The target is a CdiI immunity protein domain-containing protein from Alcaligenaceae. Its site combines a hydrophobic helical surface with a loop rich in acidic residues, and the binder is a nanobody.

Target sequence: MTTSYEDFVSALEYLVAIEPDPKAYDDDMDEYDRIMAPFEADIDKAHATIRAFGQQIAPQGLEHMQDVLQQLLAQQTDQKSVSIMRSKINWHWDGCGEWLG

Starting nanobody: QVQLQESGGGLVQAGGSLRLSCAASGRTDDLGIEGWFRQAPGKEREFVAAILVRLGNEKYVDSVKGRFTISRDNSKNTVYLEMNSLKPEDTAVYYCGAVTSRYHDDDGGSGTVYWGQGTQVTVSS

Folding the sequences together gives this model.
């Protein structure tokens, strides 16, 4: 199955909208998990989509992966979204081709 | 902090309709997810419906699909639950719940859960 660029972008947008900052934590984690449970499958799919897209484009080389990242980031107007998306991409593309974060 | 206030509950006959409202106030820019939960006597609080504040994606428990609709008015920071074809088993206290996202990480922290006081919905046969 092929992952489109639009699927990749939508997955990142979904994660920006739903996931907490990894630095943040809350004493209410059990209650948070209860509220998040209905979204677990969609969250898992978004993570898998980002990873799959990286694996799909990695054979075209590091410069291409960097060009895709630059294309994505040029479309964003919000620096917090950019920061989150970079973090998710670095996490999931680690080990794809020559990607080193 | 975020404060949530429900309204619109009441007594309705089976087959009837109600619209619940949940008005959010305070630091509402941080809201990521808003939703409705319900608790019937002697039962645990259960999920009913939720919406992603920024993207508008909706989730429903299977038992209410096709009967309930969640929506949000971003200009009023208010989420609604349109309940149609109500059944006696929908009788419960309905709570509005909300979770903040990291996108607007201020005091009160990402992942903080907020609840309203609840509104009673009673569906008579």
């Amino acid at each position: 199955m092929t992952t489109s660029y639009e699927d990749f972008v939508s997955a990142l947008e979904y994660l920006v909208a739903i996931e907490p900052d990894p630095k943040a934590y809350d004493d209410d984690m059990d209650e948070y998990d209860r509220i998040m449970a209905p979204f677990e499958a969609d969250i898992d799919k978004a993570h898998a989509t980002i990873r799959a897209f990286g694996q799909q484009i990695a054979p075209q080389g590091l410069e291409h992966m960097q060009d895709v990242l630059q294309q994505l980031l040029a479309q964003q107007t919000d620096q917090k979204s950019v920061s989150i998306m970079r973090s998710k991409i670095n996490w999931h593309w680690d080990g794809c081709g020559e990607w080193l974060g | 902090q975020v404060q949530l206030q429900e309204s619109g509950g009441g007594l309705v006959q089976a087959g009837g309709s109600l619209r619940l409202s949940c008005a959010a106030s305070g630091r509402t820019d941080d809201l990521g997810i808003e939703g409705w939960f319900r608790q019937a006597p002697g039962k645990e609080r259960e999920f009913v419906a939720a919406i992603l504040v920024r993207l508008g994606n909706e989730k429903y428990v299977d038992s209410v699909k096709g009967r309930f609709t969640i929506s949000r008015d971003n200009s009023k920071n208010t989420v609604y639950l349109e309940m149609n074809s109500l059944k006696p088993e929908d009788t419960a206290v309905y709570y509005c719940g909300a979770v903040t996202s990291r996108y607007h990480d201020d005091d009160g922290g990402s992942g903080t859960v907020y609840w309203g006081q609840g509104t009673q919905v009673t569906v008579s046969s």

Numbering runs sequentially along each chain, following no antibody scheme. Every structure and binding outcome here comes from computation rather than experiment.

At the start, binder Ile33 in CDR1, Leu52 and Leu55 in CDR2, and Val99 in CDR3 cover a patch that includes target Tyr14, Ile18, Ile35 and Phe39. Each variant applies its edits to the running best, initially this nanobody.

The first variant combines Asn57→Ile in CDR2 with Arg102→Tyr in CDR3. The asparagine grazes target Tyr14, and the arginine lies against target Pro20, Asp21 and Ile84. Predicted affinity increases greatly, and both edits are carried forward. Ile57 now rests on target Tyr14, and Tyr102 on target Lys80 and Ile84. Better nonpolar packing at either position could explain the gain.

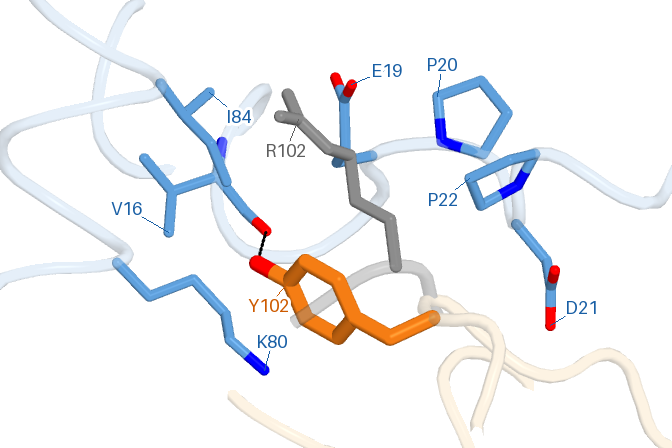
Arg102→Tyr near target Pro20, Asp21, Lys80 and Ile84, with the old side chain gray, the new one orange and target residues blue. Only one of the repeated predictions is pictured each time, with dashes for its possible hydrogen bonds; the text counts only contacts that most of the models share.

Next come Ala50→Ile in CDR2, with Val99→Tyr and Gly108→Asp in CDR3. The alanine touches target Phe39, the valine meets target Tyr32 and Ile35, and the glycine skims target Lys23. Predicted affinity decreases, so the edits are dropped. Ile50 and Tyr99 reach additional residues, but binder Ile33 loses target Ile18 and Phe39, suggesting that the added bulk disturbs existing packing.

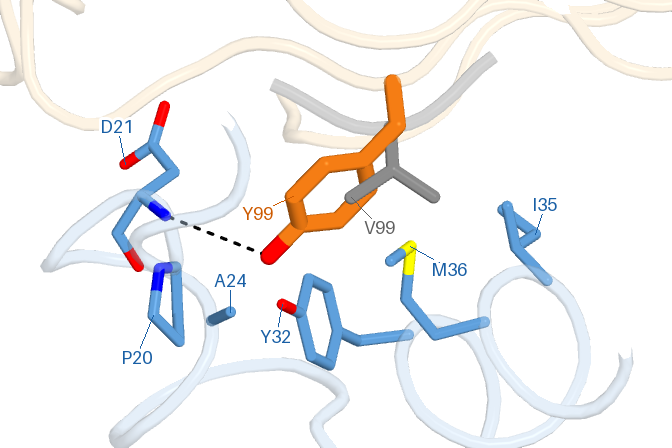
Val99→Tyr among target Asp21, Ala24, Tyr32 and Ile35.

Asp30→Thr changes a CDR1 residue that brushes target Lys80, while Lys59→Ile replaces a CDR2 lysine that lies on target Pro38 and Phe39 and pairs with target Asp42. The result is a large decrease in predicted affinity. Ile59 keeps the packing but cannot form the salt bridge, probably a greater loss than the faint contact that Thr30 gives up.

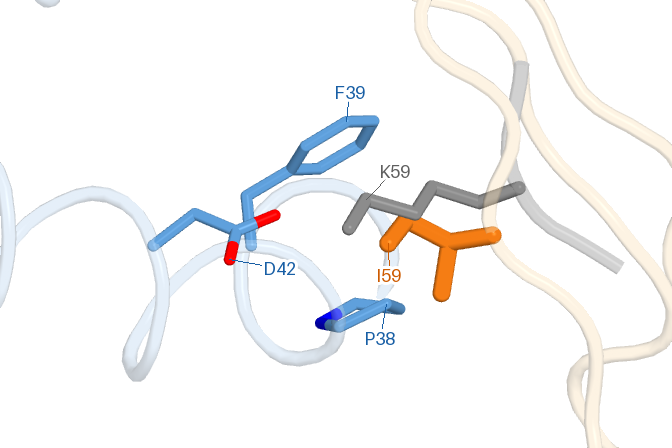
Lys59→Ile beside target Pro38, Phe39 and Asp42.

In CDR3, Ser110→Arg and Gly111→Lys replace a serine that grazes target Lys23 and a glycine with no lasting contact. Predicted affinity increases, making this the running best. Arg110 forms a salt bridge with target Asp21 and leans on target Lys23, while Lys111 has no stable partner. Added positive charge plausibly suits the acidic loop.

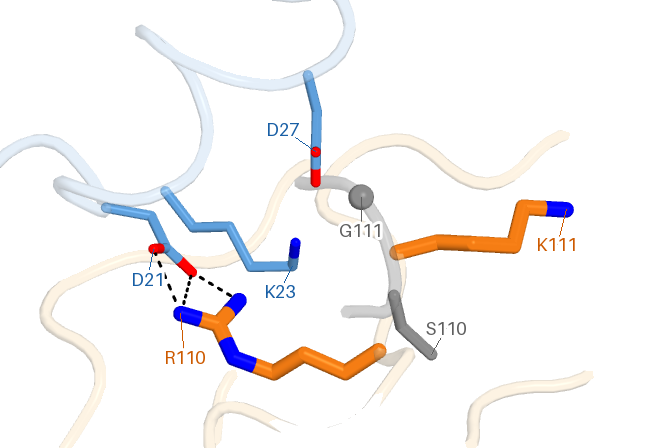
Ser110→Arg and Gly111→Lys near target Asp21, Lys23 and Asp27.

Arg54→Ser removes a CDR2 side chain that touches target Ala17, pairs with target Asp78 and hydrogen-bonds to target Ser81. Its companion, Ser101→Tyr, enlarges a CDR3 residue in light contact with target Ala17, Glu19, Asp21 and Lys80. Together they decrease predicted affinity. Tyr101 reaches target Pro20 and Tyr32, but Ser54 makes little contact, the nanobody shifts, and binder Tyr102 loses a backbone hydrogen bond to target Glu19. Either edit could be responsible.

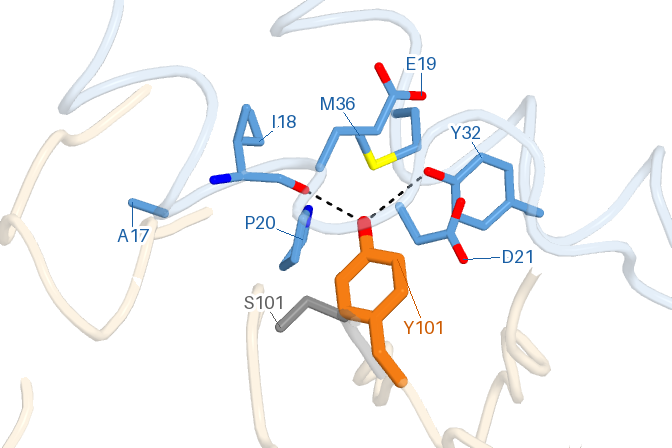
Ser101→Tyr among target Glu19, Pro20, Asp21 and Tyr32.

Lys59→His alters the partner of target Asp42, and Asp107→Thr alters a CDR3 residue that skims target Lys23. Predicted affinity decreases sharply. His59 hydrogen-bonds to target Tyr14 and Asp42, but histidine is mostly uncharged and the salt bridge disappears. As with isoleucine, the likely cost is the missing charge.

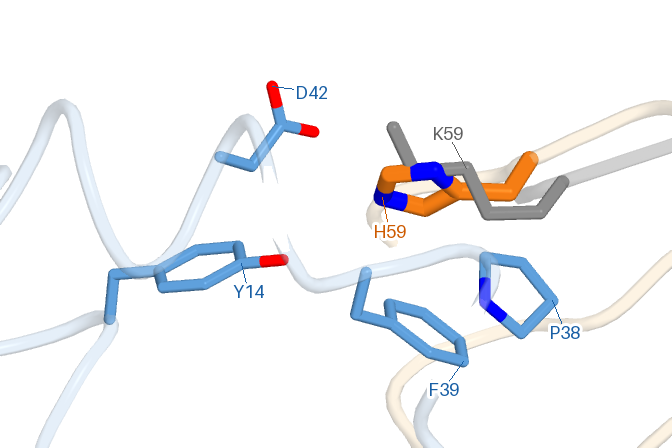
Lys59→His with target Tyr14, Pro38, Phe39 and Asp42.

Another variant joins Arg54→His, Tyr103→Ile and Arg110→Ile. The arginines pair with target Asp78 and Asp21, respectively, and the CDR3 tyrosine brushes target Asp21 and Pro22. A steep decrease in predicted affinity follows. Ile103 finds target Ala24, but His54 and Ile110 hardly reach the target. Removing two positive charges from an interface with an acidic protein may explain the loss.

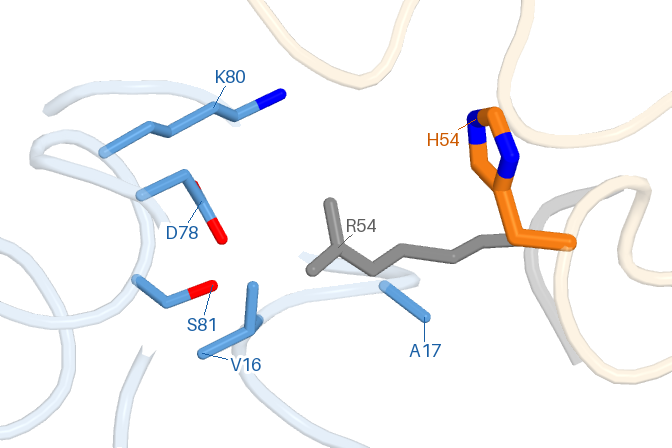
Arg54→His near target Ala17, Asp78, Lys80 and Ser81.

Leu52→Phe and Thr112→Tyr introduce aromatic rings. The leucine sits among target Tyr14, Ala17, Ile18 and Phe39, and the CDR3 threonine among target Asp21, Lys23, Ala24 and Tyr32. Predicted affinity decreases greatly, and the nanobody cannot be placed reliably. Crowding is possible, although there are no dependable contacts to show it.

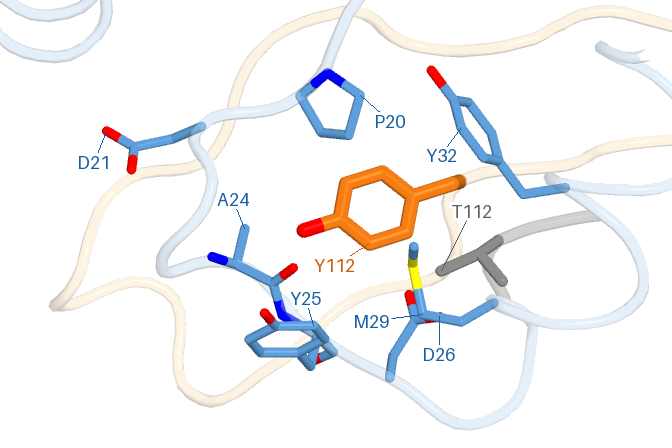
Thr112→Tyr with target Asp21, Ala24, Asp26 and Tyr32.

Arg54→Ser returns, now with Leu55→Thr. Both original residues touch target Ala17; the arginine also engages target Asp78 and Ser81, and the leucine target Tyr14. This pair strongly decreases predicted affinity and leaves the binding geometry uncertain. Short polar side chains may cover this helix poorly.

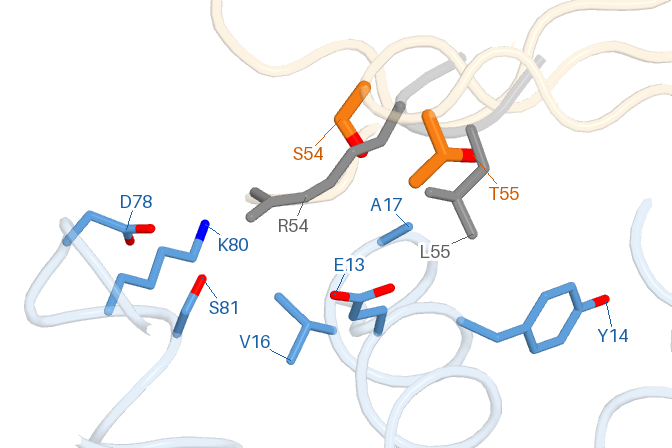
Arg54→Ser and Leu55→Thr near target Tyr14, Ala17, Asp78 and Ser81.

Val99→Ser, Tyr103→Leu and Thr112→Glu all fall in CDR3. The valine rests on target Tyr32 and Ile35, the tyrosine grazes the target loop, and the threonine lies against it, touching target Asp21. Predicted affinity decreases steeply, with no trustworthy model of the complex. Lost hydrophobic packing and repulsion between acids are both tentative explanations.

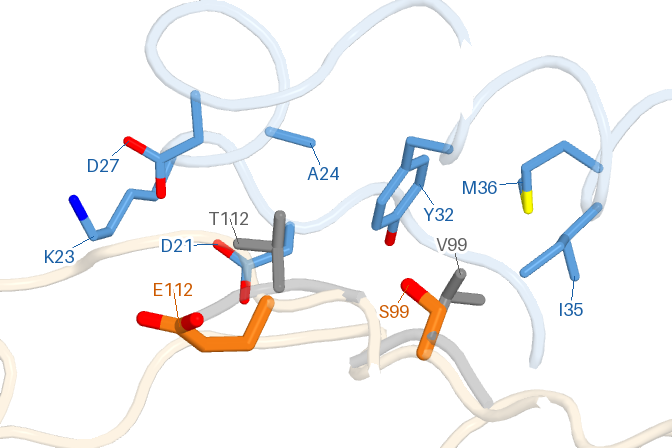
Thr112→Glu and Val99→Ser, overlaid on the earlier design's pose, with target Asp21, Asp27, Tyr32 and Ile35.

The next edits are Ile33→Thr, Lys59→Gln and Ser101→Ala. The isoleucine contacts target Ile18, Ile35, Met36 and Phe39, the lysine pairs with target Asp42, and the serine makes only glancing contacts. There is a large decrease in predicted affinity, and no reliable binding arrangement emerges. The variant gives up both nonpolar surface and a charge, whose effects cannot be separated.

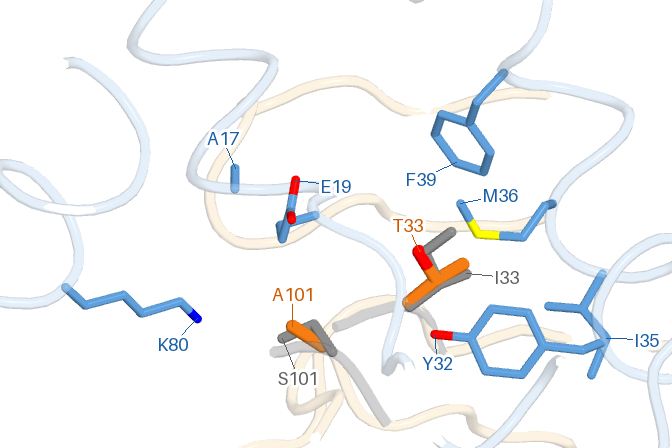
Ile33→Thr and Ser101→Ala, overlaid on the earlier design's pose, with target Glu19, Ile35, Met36 and Phe39.

Ile33→Trp enlarges that same hydrophobic residue, alongside Thr100→Ala and Tyr102→Arg in CDR3. The threonine hydrogen-bonds to target Asp21 and Tyr32, and the tyrosine contacts target Glu19, Lys80 and Ile84. Predicted affinity decreases greatly. Trp33 keeps the isoleucine's partners, whereas Ala100 and Arg102 merely brush target Pro20. The lost CDR3 contacts are a likely cause, though the tryptophan's bulk may contribute.

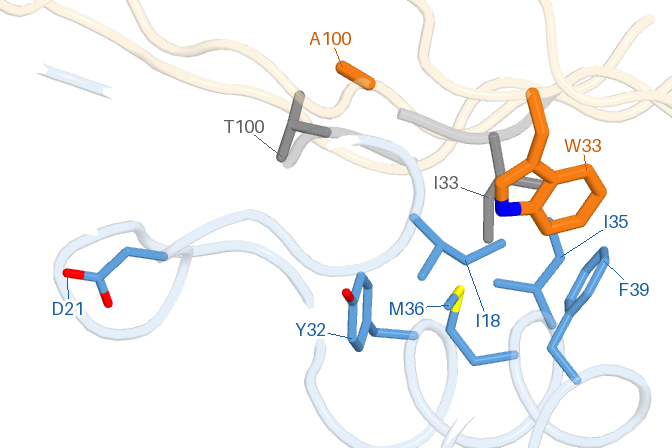
Ile33→Trp and Thr100→Ala among target Ile18, Asp21, Tyr32 and Phe39.

Gly32→Val in CDR1 and Gly109→Pro in CDR3 replace residues without stable contacts, while Val99→Leu lengthens the side chain on target Tyr32 and Ile35. Predicted affinity increases, and all three edits join the running best. Val32 meets target Ile18, Leu99 adds target Met36, and Pro109 forms a backbone hydrogen bond with target Lys23. Binder Arg110 now pairs with target Asp26 and binder Lys111 with target Glu19, although binder Arg54 releases target Asp78 and Ser81. Fuller packing and a stiffer CDR3 may both help.

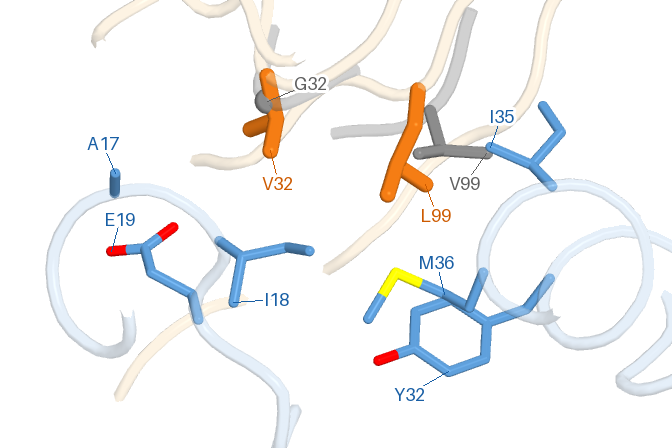
Val99→Leu and Gly32→Val with target Ile18, Tyr32, Ile35 and Met36.

Ile33→Phe and Tyr103→Trp follow. The isoleucine touches target Ile18, Ile35 and Phe39, while the tyrosine now hydrogen-bonds to target Glu19 and lies against target Lys80. These edits sharply decrease predicted affinity. Phe33 trades target Ile18 for Met36, Trp103 holds no lasting contact, and binder Leu99 loses target Ile35. The larger side chains seem to fit less well.

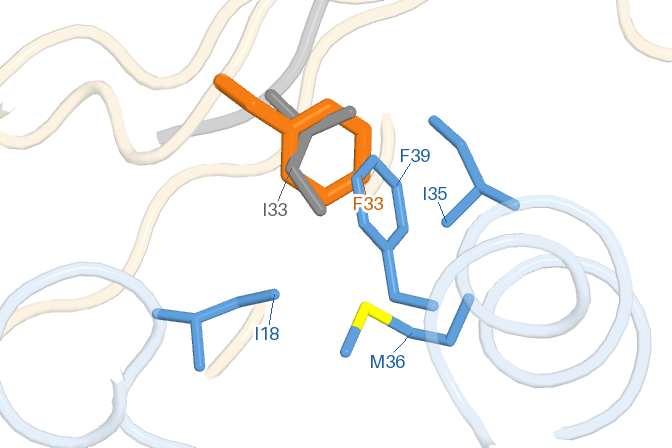
Ile33→Phe among target Ile18, Ile35, Met36 and Phe39.

Lys111→Leu, Thr112→Lys and Val113→Arg rewrite a stretch of CDR3. The original lysine pairs with target Glu19 and lies along target Pro22, Tyr25 and Tyr32; the threonine hydrogen-bonds to target Asp26; the valine touches target Glu31 and Ile35. Predicted affinity decreases. Arg113 gains a salt bridge to target Asp26, but Leu111 loses target Glu19 and Lys112 makes little contact. The new pairing apparently fails to offset those losses.

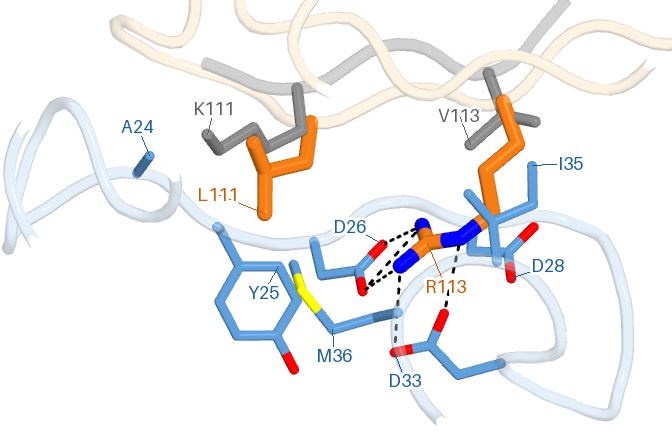
Lys111→Leu and Val113→Arg near target Ala24, Asp26, Asp28 and Ile35.

Ile33→Thr is now combined with Lys111→Arg and Val113→Ile. The original residues contact, respectively, the hydrophobic patch, the loop around target Glu19, and target Glu31 and Ile35. A large decrease in predicted affinity results. Thr33 retains only target Phe39, Arg111 pairs with target Asp26 instead of Glu19, and Ile113 adds target Tyr32. Thinner packing and altered loop contacts are both plausible causes.

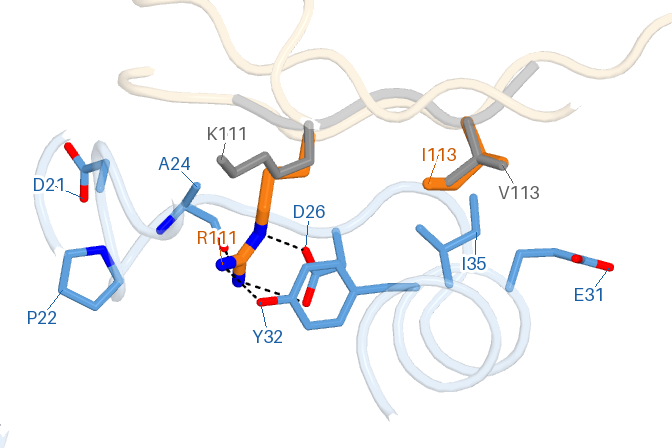
Lys111→Arg and Val113→Ile with target Ala24, Asp26, Tyr32 and Ile35.

Pro109→His and Val113→Ile replace residues whose backbones hydrogen-bond to target Lys23 and Asp27, respectively. Predicted affinity decreases. His109 rests on target Ala24 and Ile113 gains target Tyr32, but both hydrogen bonds vanish, suggesting that backbone alignment matters more here than extra side-chain contact.

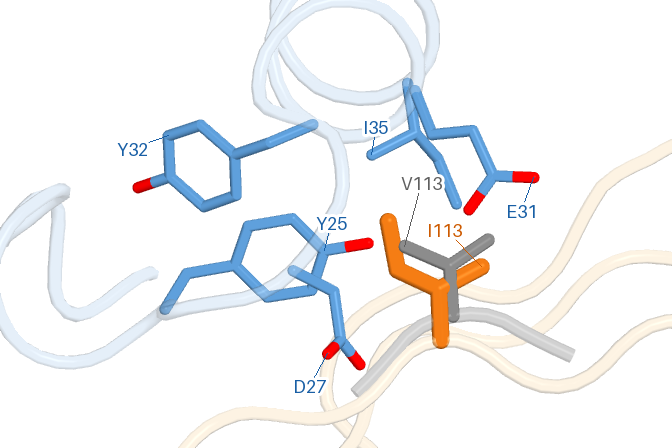
Val113→Ile beside target Asp27, Glu31, Tyr32 and Ile35.

The best design overall carries Gly32→Val, Asn57→Ile, Val99→Leu, Arg102→Tyr, Gly109→Pro, Ser110→Arg and Gly111→Lys. Its predicted affinity is far higher than that of the starting nanobody, and its interface is modelled with confidence.

Final nanobody: QVQLQESGGGLVQAGGSLRLSCAASGRTDDLVIEGWFRQAPGKEREFVAAILVRLGIEKYVDSVKGRFTISRDNSKNTVYLEMNSLKPEDTAVYYCGALTSYYHDDDGPRKTVYWGQGTQVTVSS

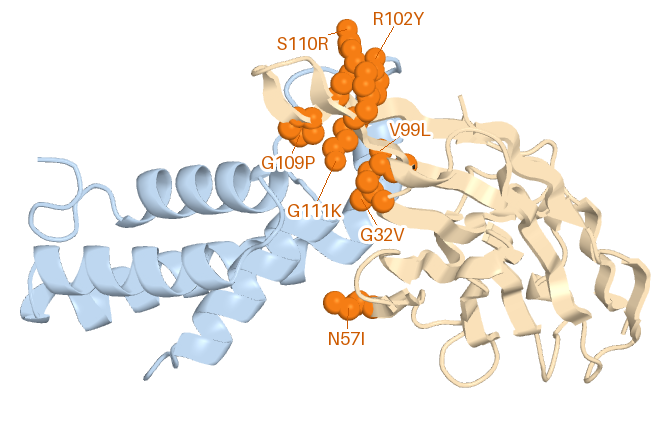
The final complex, with the target pale blue, the binder pale orange and side chains that differ from the start as orange spheres.

Against this target, the predictions favor medium-sized aliphatic side chains over the helical patch. Binder Val32, Ile33, Leu52, Leu55, Ile57 and Leu99 together cover target Tyr14, Ala17, Ile18, Ile35, Met36 and Phe39, with the binder's framework residues Phe37, Phe47 and Trp115 alongside.

Around that patch, they favor well-placed positive charges: binder Lys59 opposite target Asp42, binder Arg110 opposite target Asp26, and binder Lys111 opposite target Glu19. They also favor a CDR3 that follows the target loop, with backbone hydrogen bonds from binder Pro109, Lys111 and Val113 and further polar contacts from binder Ser101, Tyr103 and Thr112.

Because every variant bundles edits, preferences at single positions remain inferences. With that caution, the predictions argue against aromatic or small polar residues at binder positions 33 and 99, removing the charge at 54 or 59, and trading CDR3 hydrogen bonds for bulk.